Antibody substitutions against HlyU

The target is the transcriptional activator HlyU from Rhodobacterales.

Target sequence: MSWLGKFFGGGKSERGDSAPAEAASVEHKGHRITPTPQAEGKTYRLAARIERDGKVHTLIRADTFTDPQEASQAAIAKARQVIDEQGASLYG

Starting antibody Fv, numbered sequentially along each chain: VH: QVQLVQSGAEVKKPGASVKVSCKGSGYTFSRITIHWVRQAPGQRLEWIGEIMAVVSYTKYNQKFKGRVTLTVDISASTAYMELSSLRSEDTAVYYCARELVTRSGADALDIWGQGTLVTVSS VL: DVVMTQSPLSLPVTPGEPASISCRSSQSLLDSFGQNFLNWYLQKPGQSPQLLIYGASNRASGVPDRFSGSGSGTDFTLKISRVEAEDVGVYYCMQGLGTPYTFGQGTKVEIK

Folding the sequences together gives this model.
Amino acid sequence: MSWLGKFFGGGKSERGDSAPAEAASVEHKGHRITPTPQAEGKTYRLAARIERDGKVHTLIRADTFTDPQEASQAAIAKARQVIDEQGASLYG
Amino acid sequence: QVQLVQSGAEVKKPGASVKVSCKGSGYTFSRITIHWVRQAPGQRLEWIGEIMAVVSYTKYNQKFKGRVTLTVDISASTAYMELSSLRSEDTAVYYCARELVTRSGADALDIWGQGTLVTVSS
Amino acid sequence: DVVMTQSPLSLPVTPGEPASISCRSSQSLLDSFGQNFLNWYLQKPGQSPQLLIYGASNRASGVPDRFSGSGSGTDFTLKISRVEAEDVGVYYCMQGLGTPYTFGQGTKVEIK
């Protein structure tokens, strides 16, 4: 069972009915950032999908928020920082 | 060279406040999360809180609830920690540290300031 | 709060020999995506802490390959394959899974 399929499948196929909500993506230095805040009870954990040229990095951080919009904004900010610091090495 | 430079040592009386500055060089604070950590003499490190200025995000260790305020002046590349109602047990070295956003999830603190000794004595 | 427990608290070593430090957490640090929220720091005498290992096993930039981290969930290990004199100081583990972030007691490594 692929946890990534459950994570990123929401709104794209019926098999992803339980997938986490996705917010609108943004672009940064040729990378696409899609915030994917993870509901954990009454809070949302900072998460994003970062991708370029078919490569994907899943960013998960310890930060939690009560407002999912704040979680998404923080996810984008941290994703931009990761891209600025690591460039292509981000994808391993 | 990326650096965090903190303000100098402080001596305070119980009940006073202290404000420690943390100035960055070699980058901007627009996307950076700054953490504050303290270390009392001979004790382990203790996390105080974090701030990410661009989204007005702050999170505090509840141990300090109501006594700590974190701020950032982005244009000056300077973070501040203010601790009020000081007690003798607040005597410690206070560090600021930059969060490196890592590929592997954990919030690593890769650049640390030199530390600021705050002494609270009668 | 997640309690972090290190052992040993004091570790006298001979240069050139291996060293091993254990860190245990009161809760699993492994998230549902398979990541461990565990970092290691070295605080050399009179200095600020410096990052050694993040995410249980990833060496930070500039950290020699004699340092390695392993473990998952609640049990983690830092190893130094061949201790050098500049490796003396206090080693701390830190959990970053949930606030407040918490540190172990420290392991003082010193030359015997």
């Amino acid at each position: 069972m692929s946890w990534l399929g459950k994570f990123f499948g929401g709104g794209k196929s019926e098999r992803g009915d339980s997938a986490p909500a996705e917010a609108a993506s943004v672009e940064h230095k040729g990378h696409r950032i899609t915030p994917t805040p993870q509901a954990e009870g009454k809070t949302y954990r900072l998460a994003a999908r970062i991708e370029r040229d078919g490569k994907v990095h899943t960013l998960i951080r310890a930060d939690t928020f009560t407002d999912p919009q704040e979680a998404s904004q923080a996810a984008i900010a941290k994703a931009r920082q990761v891209i600025d610091e690591q460039g292509a090495s981000l994808y391993g | 060279q990326v650096q965090l430079v903190q303000s100098g040592a402080e001596v305070k009386k119980p009940g006073a406040s202290v404000k420690v500055s943390c100035k960055g060089s070699g980058y901007t604070f627009s996307r950076i999360t700054i953490h504050w950590v303290r270390q009392a003499p001979g004790q382990r490190l203790e996390w105080i809180g974090e701030i990410m200025a661009v989204v007005s995000y702050t999170k505090y260790n509840q141990k300090f609830k109501g006594r700590v305020t974190l701020t950032v002046d982005i244009s000056a590349s300077t973070a501040y920690m203010e601790l009020s109602s000081l007690r003798s047990e607040d005597t410690a070295v206070y560090y600021c540290a930059r969060e490196l956003v890592t590929r592997s999830g954990a919030d690593a603190l890769d650049i640390w300031g030199q530390g600021t000794l705050v002494t609270v004595s009668s | 709060d997640v309690v972090m427990t290190q052992s040993p608290l004091s570790l006298p070593v001979t240069p050139g020999e291996p060293a091993s430090i254990s860190c245990r957490s009161s809760q699993s640090l492994l998230d549902s995506f398979g990541q461990n929220f565990l970092n290691w720091y070295l605080q050399k005498p009179g200095q600020s802490p410096q990052l050694l290992i993040y995410g249980a096993s990833n060496r930070a930039s500039g950290v020699p390959d004699r340092f390695s981290g392993s473990g998952s969930g609640t049990d983690f290990t830092l190893k130094i394959s061949r201790v050098e004199a500049e490796d003396v100081g206090v080693y701390y583990c830190m959990q970053g899974l949930g606030t407040p972030y918490t540190f172990g007691q420290g392991t003082k490594v010193e030359i015997k």

All structures here are predicted, and effects on binding are computed from their interfaces rather than measured.

Problem: What does shortening an acidic side chain in CDR-H3, heavy E99D, do?

Solution: Computed binding hardly moves, so the starting design remains the template. Like glutamate, aspartate forms salt bridges with the target's Arg61 and Lys78 and sits near its like-charged Asp63, although packing against Arg61 is lost.

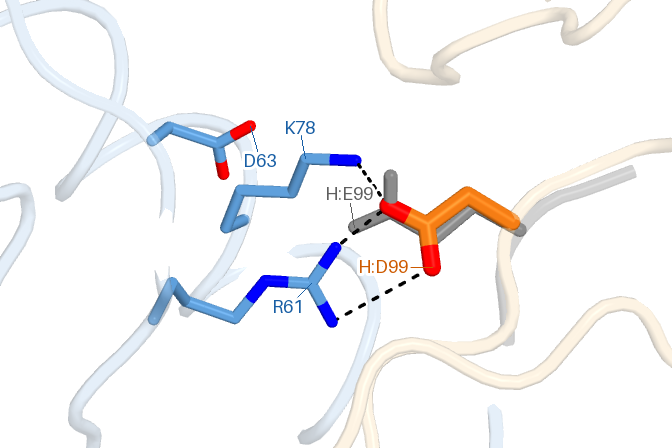
Heavy E99D, with the old side chain gray, the new one orange, and target Arg61, Asp63 and Lys78 blue. Here and below, any dashes link polar atoms that lie close in one sampled model; the description keeps to bonds found in a majority of the models.

Problem: How do heavy V101D and R103S, both in CDR-H3, fare together?

Solution: The predicted effect is negative. Heavy Val101 lay against target Lys78, Gln81 and Val82, and heavy Arg103 reached target His57, Ser89 and Leu90. The mutant cannot be placed reliably. Burying a charge where valine fitted may be costly, but either substitution could be responsible.

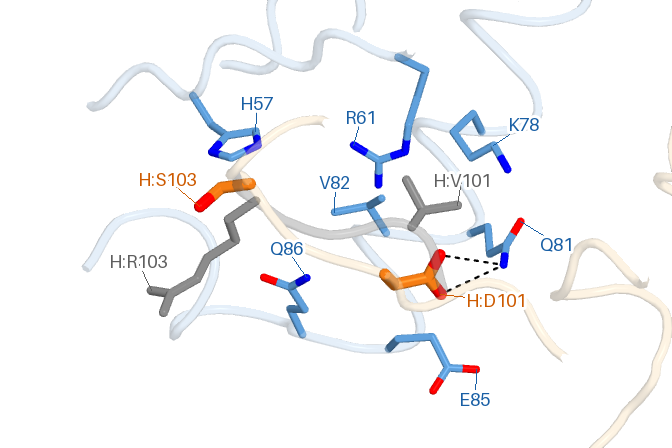
Heavy V101D and R103S with target residues including His57, Lys78, Gln81 and Val82.

Problem: What if heavy A106F adds a ring to the same loop?

Solution: Computed binding goes down. The alanine only grazed target Arg61, and phenylalanine leaves the complex uncertain. Perhaps the loop lacks room, but the contacts cannot tell us.

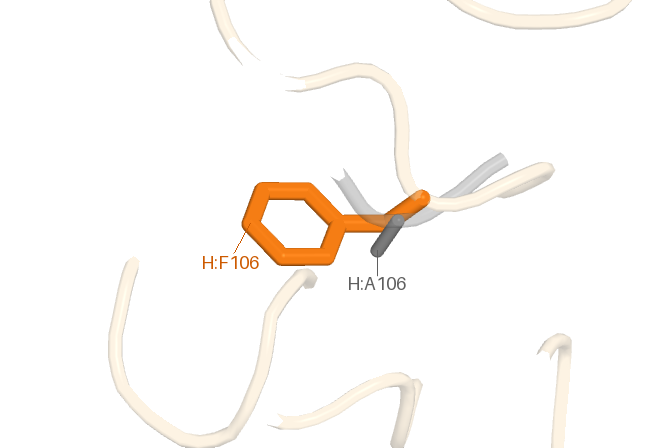
Heavy A106F in close-up.

Problem: What comes of adding a hydroxyl in CDR-L1 with light F33Y?

Solution: Computed binding goes up, and this mutant becomes the template. Phenylalanine rested on target Ile60. Tyrosine keeps that contact, packs against target Arg45 and hydrogen-bonds to target Gln38, suggesting that a ring with a polar tip suits this mixed surface. Elsewhere, new hydrogen bonds appear, while heavy Glu99 loses its bridge to target Arg61.

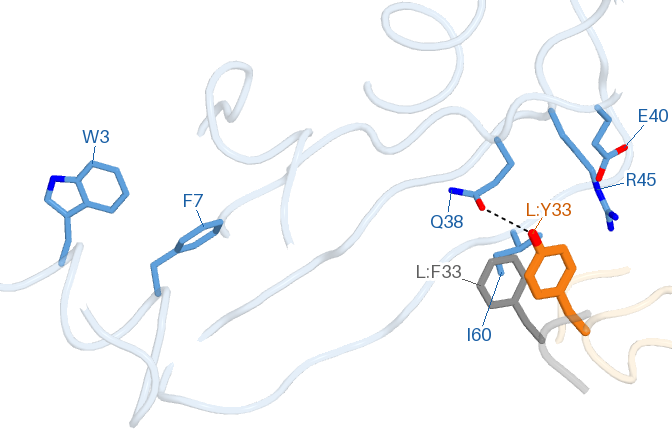
Light F33Y with target residues including Gln38, Arg45 and Ile60.

Problem: Suppose all three heavy loops change, through I32F, V55I and E99L. What follows?

Solution: The mutant is far superior by the score and is carried forward. Heavy Phe32 covers target Gln81 and Glu85, where isoleucine only brushed Gln81. Heavy Ile55 keeps valine's contacts with target Gln73 and Ala74. Heavy Leu99 retains a backbone hydrogen bond to target Gln81, giving up the bridge to target Lys78 but removing a negative charge near target Asp63. Fuller packing and less repulsion may both contribute, though neither is tested alone.

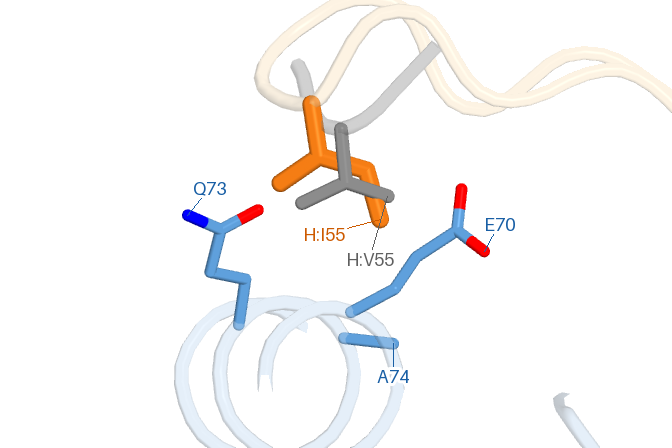
Heavy V55I beside target Glu70, Gln73 and Ala74.

Problem: Where does pairing heavy D107S in CDR-H3 with light F37N in CDR-L1 lead?

Solution: Computed binding falls sharply. Heavy Asp107 formed salt bridges with target Arg61 and Lys78, and light Phe37 lay against target Ala62. No dependable arrangement emerges for the mutant, plausibly because these small neutral residues replace neither the charge nor the ring.

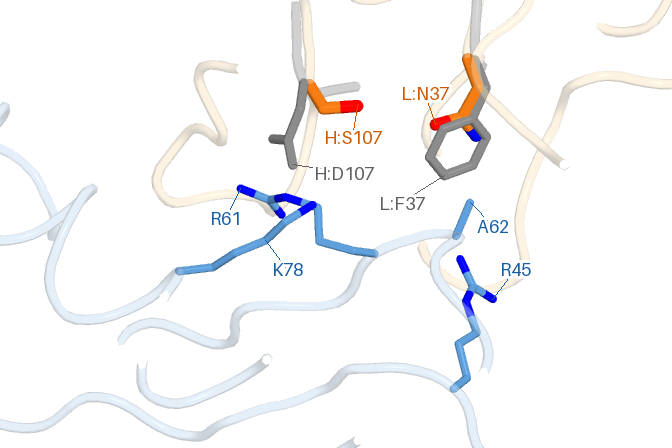
Heavy D107S and light F37N, overlaid on the template's pose, with target Arg45, Arg61, Ala62 and Lys78.

Problem: How does a larger aromatic in CDR-H2, heavy Y57W, compare?

Solution: It is far inferior by the score. Tyrosine touched the target's Phe65 and Glu70, whereas tryptophan keeps only Phe65. Heavy Arg31 also stops packing against target Gln81 and Arg80, so the bulkier ring may disturb the fit beyond its own site.

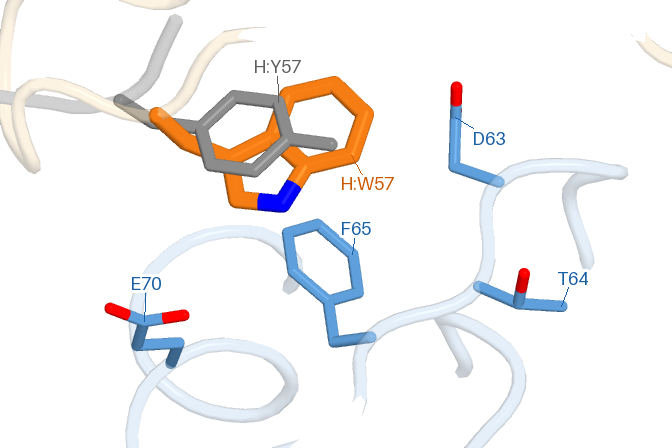
Heavy Y57W with target Asp63, Thr64, Phe65 and Glu70.

Problem: What about heavy F32Y in CDR-H1 together with heavy R103P in CDR-H3?

Solution: The predicted effect is positive, and both enter the template. Heavy Tyr32 stays against target Gln81 and now hydrogen-bonds to target Glu85, whose carboxylate is a natural partner for a hydroxyl. Heavy Pro103 keeps arginine's contact with target Gln86 but lets go of target Ser89 and Leu90. This comparison alone cannot divide the credit.

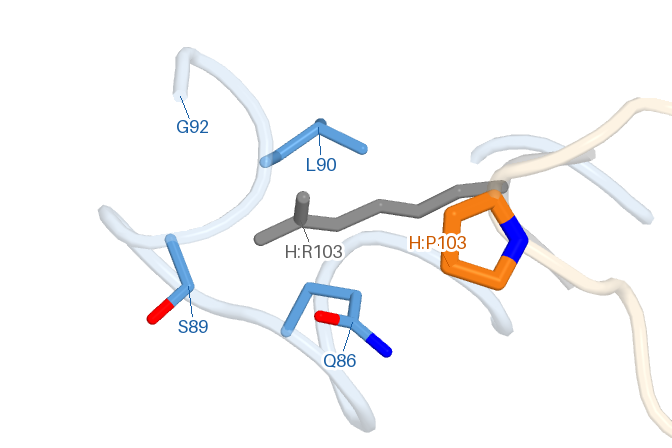
Heavy R103P with target Gln86, Ser89, Leu90 and Gly92.

Problem: What happens when heavy Y32A and light Y33R replace a tyrosine in each chain's first loop?

Solution: Computed binding drops steeply. Heavy Ala32 finds no lasting partner in place of target Gln81 and Glu85. Light Arg33 keeps target Ile60 but trades the target's Gln38 and Arg45 for Thr58, possibly repelled by Arg45. The whole antibody shifts, suggesting that one or both rings help position it.

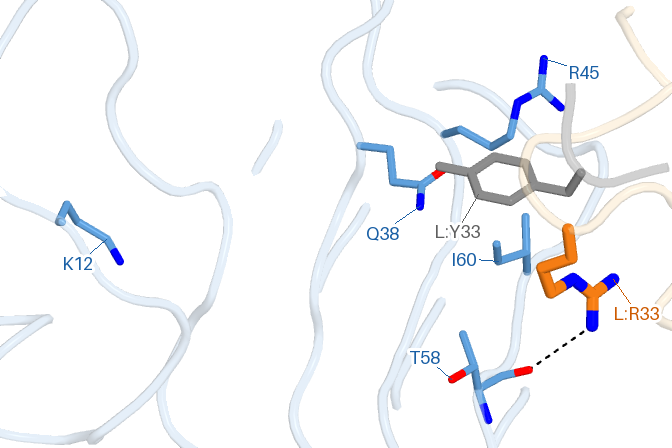
Light Y33R with target residues including Gln38, Arg45, Thr58 and Ile60.

Problem: Take heavy I55T, heavy D107N and, in CDR-L3, light G96D. Which way does the prediction go?

Solution: The predicted effect is strongly negative, with no trustworthy placement. Threonine offers less nonpolar surface to target Gln73 and Ala74, and asparagine lacks the charge that paired with target Arg61 and Lys78. Aspartate adds bulk and charge where light Gly96 just reached target Ala62. Any of these could matter.

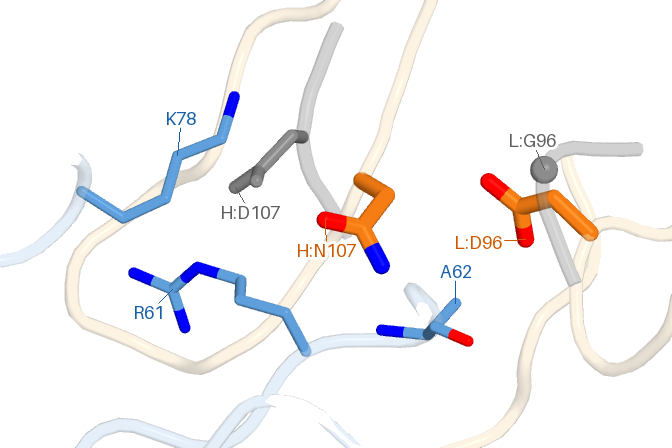
Heavy D107N and light G96D with target Arg61, Ala62 and Lys78.

Problem: What is the effect of the smaller side chains in heavy I55V, K59N and V101A?

Solution: By the score, this mutant is inferior. Heavy Val55 holds target Gln73 but not Ala74, and heavy Asn59 loses lysine's hydrogen bond to the backbone of target Thr64. Heavy Ala101 keeps its backbone bond and its contact with target Lys78, but no longer packs against target Gln81 and Val82. The combined thinning of contacts probably explains the decline.

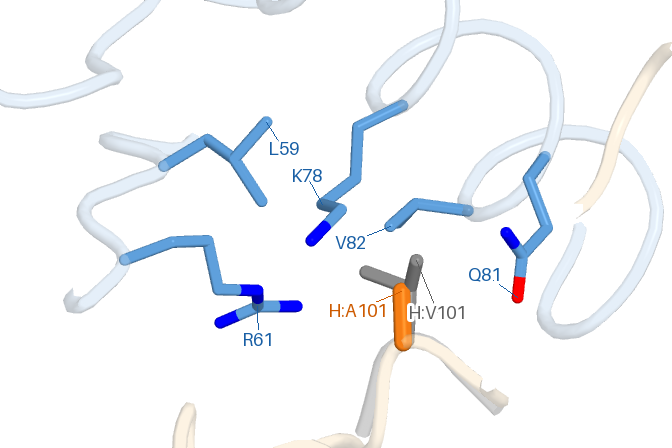
Heavy V101A with target residues including Lys78, Gln81 and Val82.

Problem: What does heavy Y32F do on its own?

Solution: Computed binding goes down, so tyrosine stays. The ring still meets target Gln81, but the hydrogen bond to target Glu85 disappears. Because only the hydroxyl differs, this supports a role for that bond in the earlier gain from heavy F32Y with R103P.

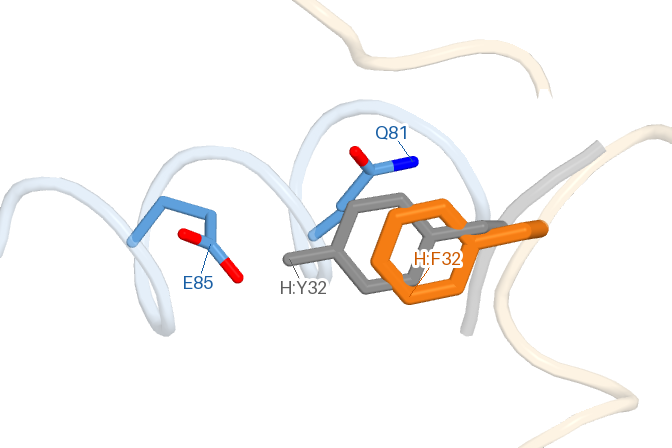
Heavy Y32F beside target Gln81 and Glu85.

Problem: How does CDR-H3 respond to heavy L100V, T102I and D107Y?

Solution: The mutant is far inferior by the score. In the template, heavy Leu100 leans on target Glu85, heavy Thr102 makes a backbone hydrogen bond to target Arg61, and heavy Asp107 supplies its salt bridges. The new contacts are too uncertain to read, leaving lost charge and altered loop shape as possible causes.

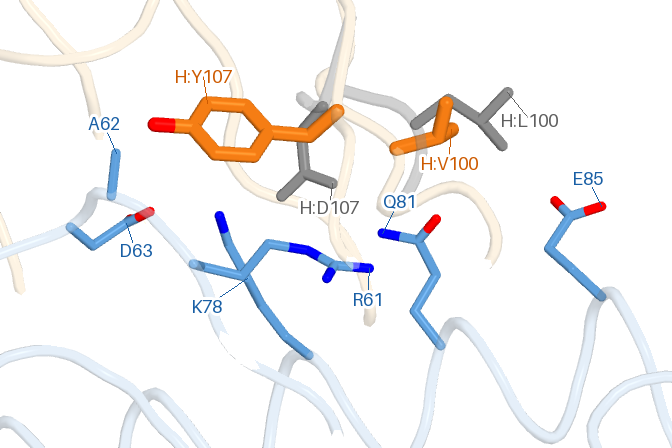
Heavy D107Y and L100V, overlaid on the template's pose, with target residues including Arg61, Lys78 and Glu85.

Problem: And what of heavy D107W alone?

Solution: Computed binding plunges, and the antibody finds no convincing position. This substitution suffices for a large loss, probably because tryptophan cannot form salt bridges with target Arg61 and Lys78, though its bulk may also interfere. Loss of this charge is common to every mutant tried at this position.

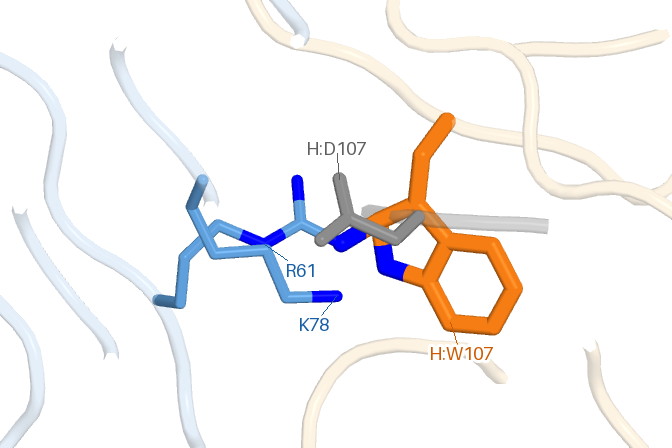
Heavy D107W with target Arg61 and Lys78.

Problem: What results from heavy P103I in CDR-H3 plus light F37Y in CDR-L1?

Solution: The predicted effect is about neutral, and the template stands. Heavy Ile103 extends proline's contact with the target's Gln86 to Ser89 and Leu90. Light Tyr37 keeps target Ala62, hydrogen-bonds to its backbone and also touches target Arg61. Losses elsewhere may offset these gains, including the salt bridge from light Asp31 to target Arg45.

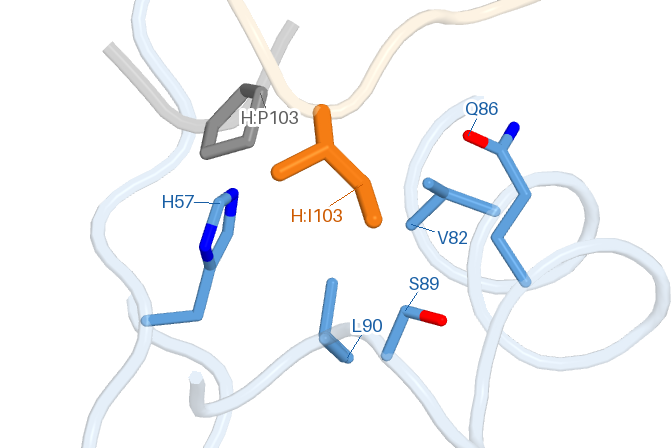
Heavy P103I with target residues including Gln86, Ser89 and Leu90.

The best design overall carries heavy I32Y, V55I, E99L and R103P with light F33Y, and its computed binding is far above that of the start.

Final sequence: VH: QVQLVQSGAEVKKPGASVKVSCKGSGYTFSRYTIHWVRQAPGQRLEWIGEIMAVISYTKYNQKFKGRVTLTVDISASTAYMELSSLRSEDTAVYYCARLLVTPSGADALDIWGQGTLVTVSS VL: DVVMTQSPLSLPVTPGEPASISCRSSQSLLDSYGQNFLNWYLQKPGQSPQLLIYGASNRASGVPDRFSGSGSGTDFTLKISRVEAEDVGVYYCMQGLGTPYTFGQGTKVEIK

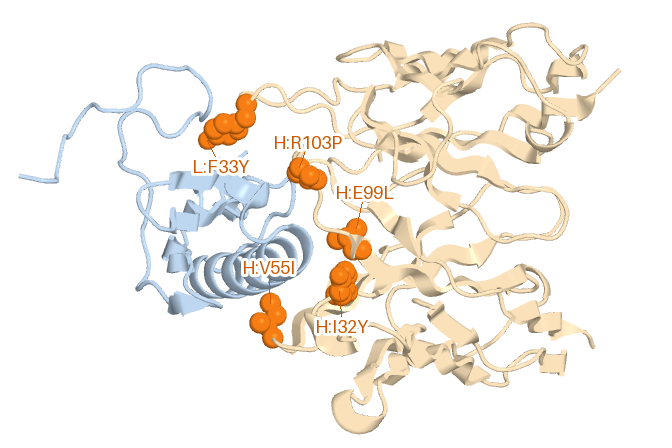
The final complex, with the target pale blue, the antibody pale orange, and side chains that differ from the start as orange spheres.

What, then, does HlyU want from a binder? The predictions favor aspartate at heavy 107, facing target Arg61 and Lys78, whereas the acid at heavy 99 appears dispensable. They favor tyrosines that both pack and hydrogen-bond: heavy 32 against target Gln81 and Glu85, and light 33 against target Gln38, Arg45 and Ile60. At heavy 57, they prefer tyrosine to tryptophan beside target Phe65 and Glu70.

The favored design also sets nonpolar heavy Met52, Ile55 and Val101 along the target's helix and heavy Lys59 against the backbone of target Thr64, though none is tested alone. Heavy 103 seems more permissive, accommodating proline or, alongside light Tyr37, isoleucine.

The predictions argue against removing the charge at heavy 107, putting a large ring at heavy 106, or dropping the hydroxyl at heavy 32 or light 33. Less directly, they disfavor shrinking or charging heavy 101. Added contacts need not raise computed binding when others are lost in exchange.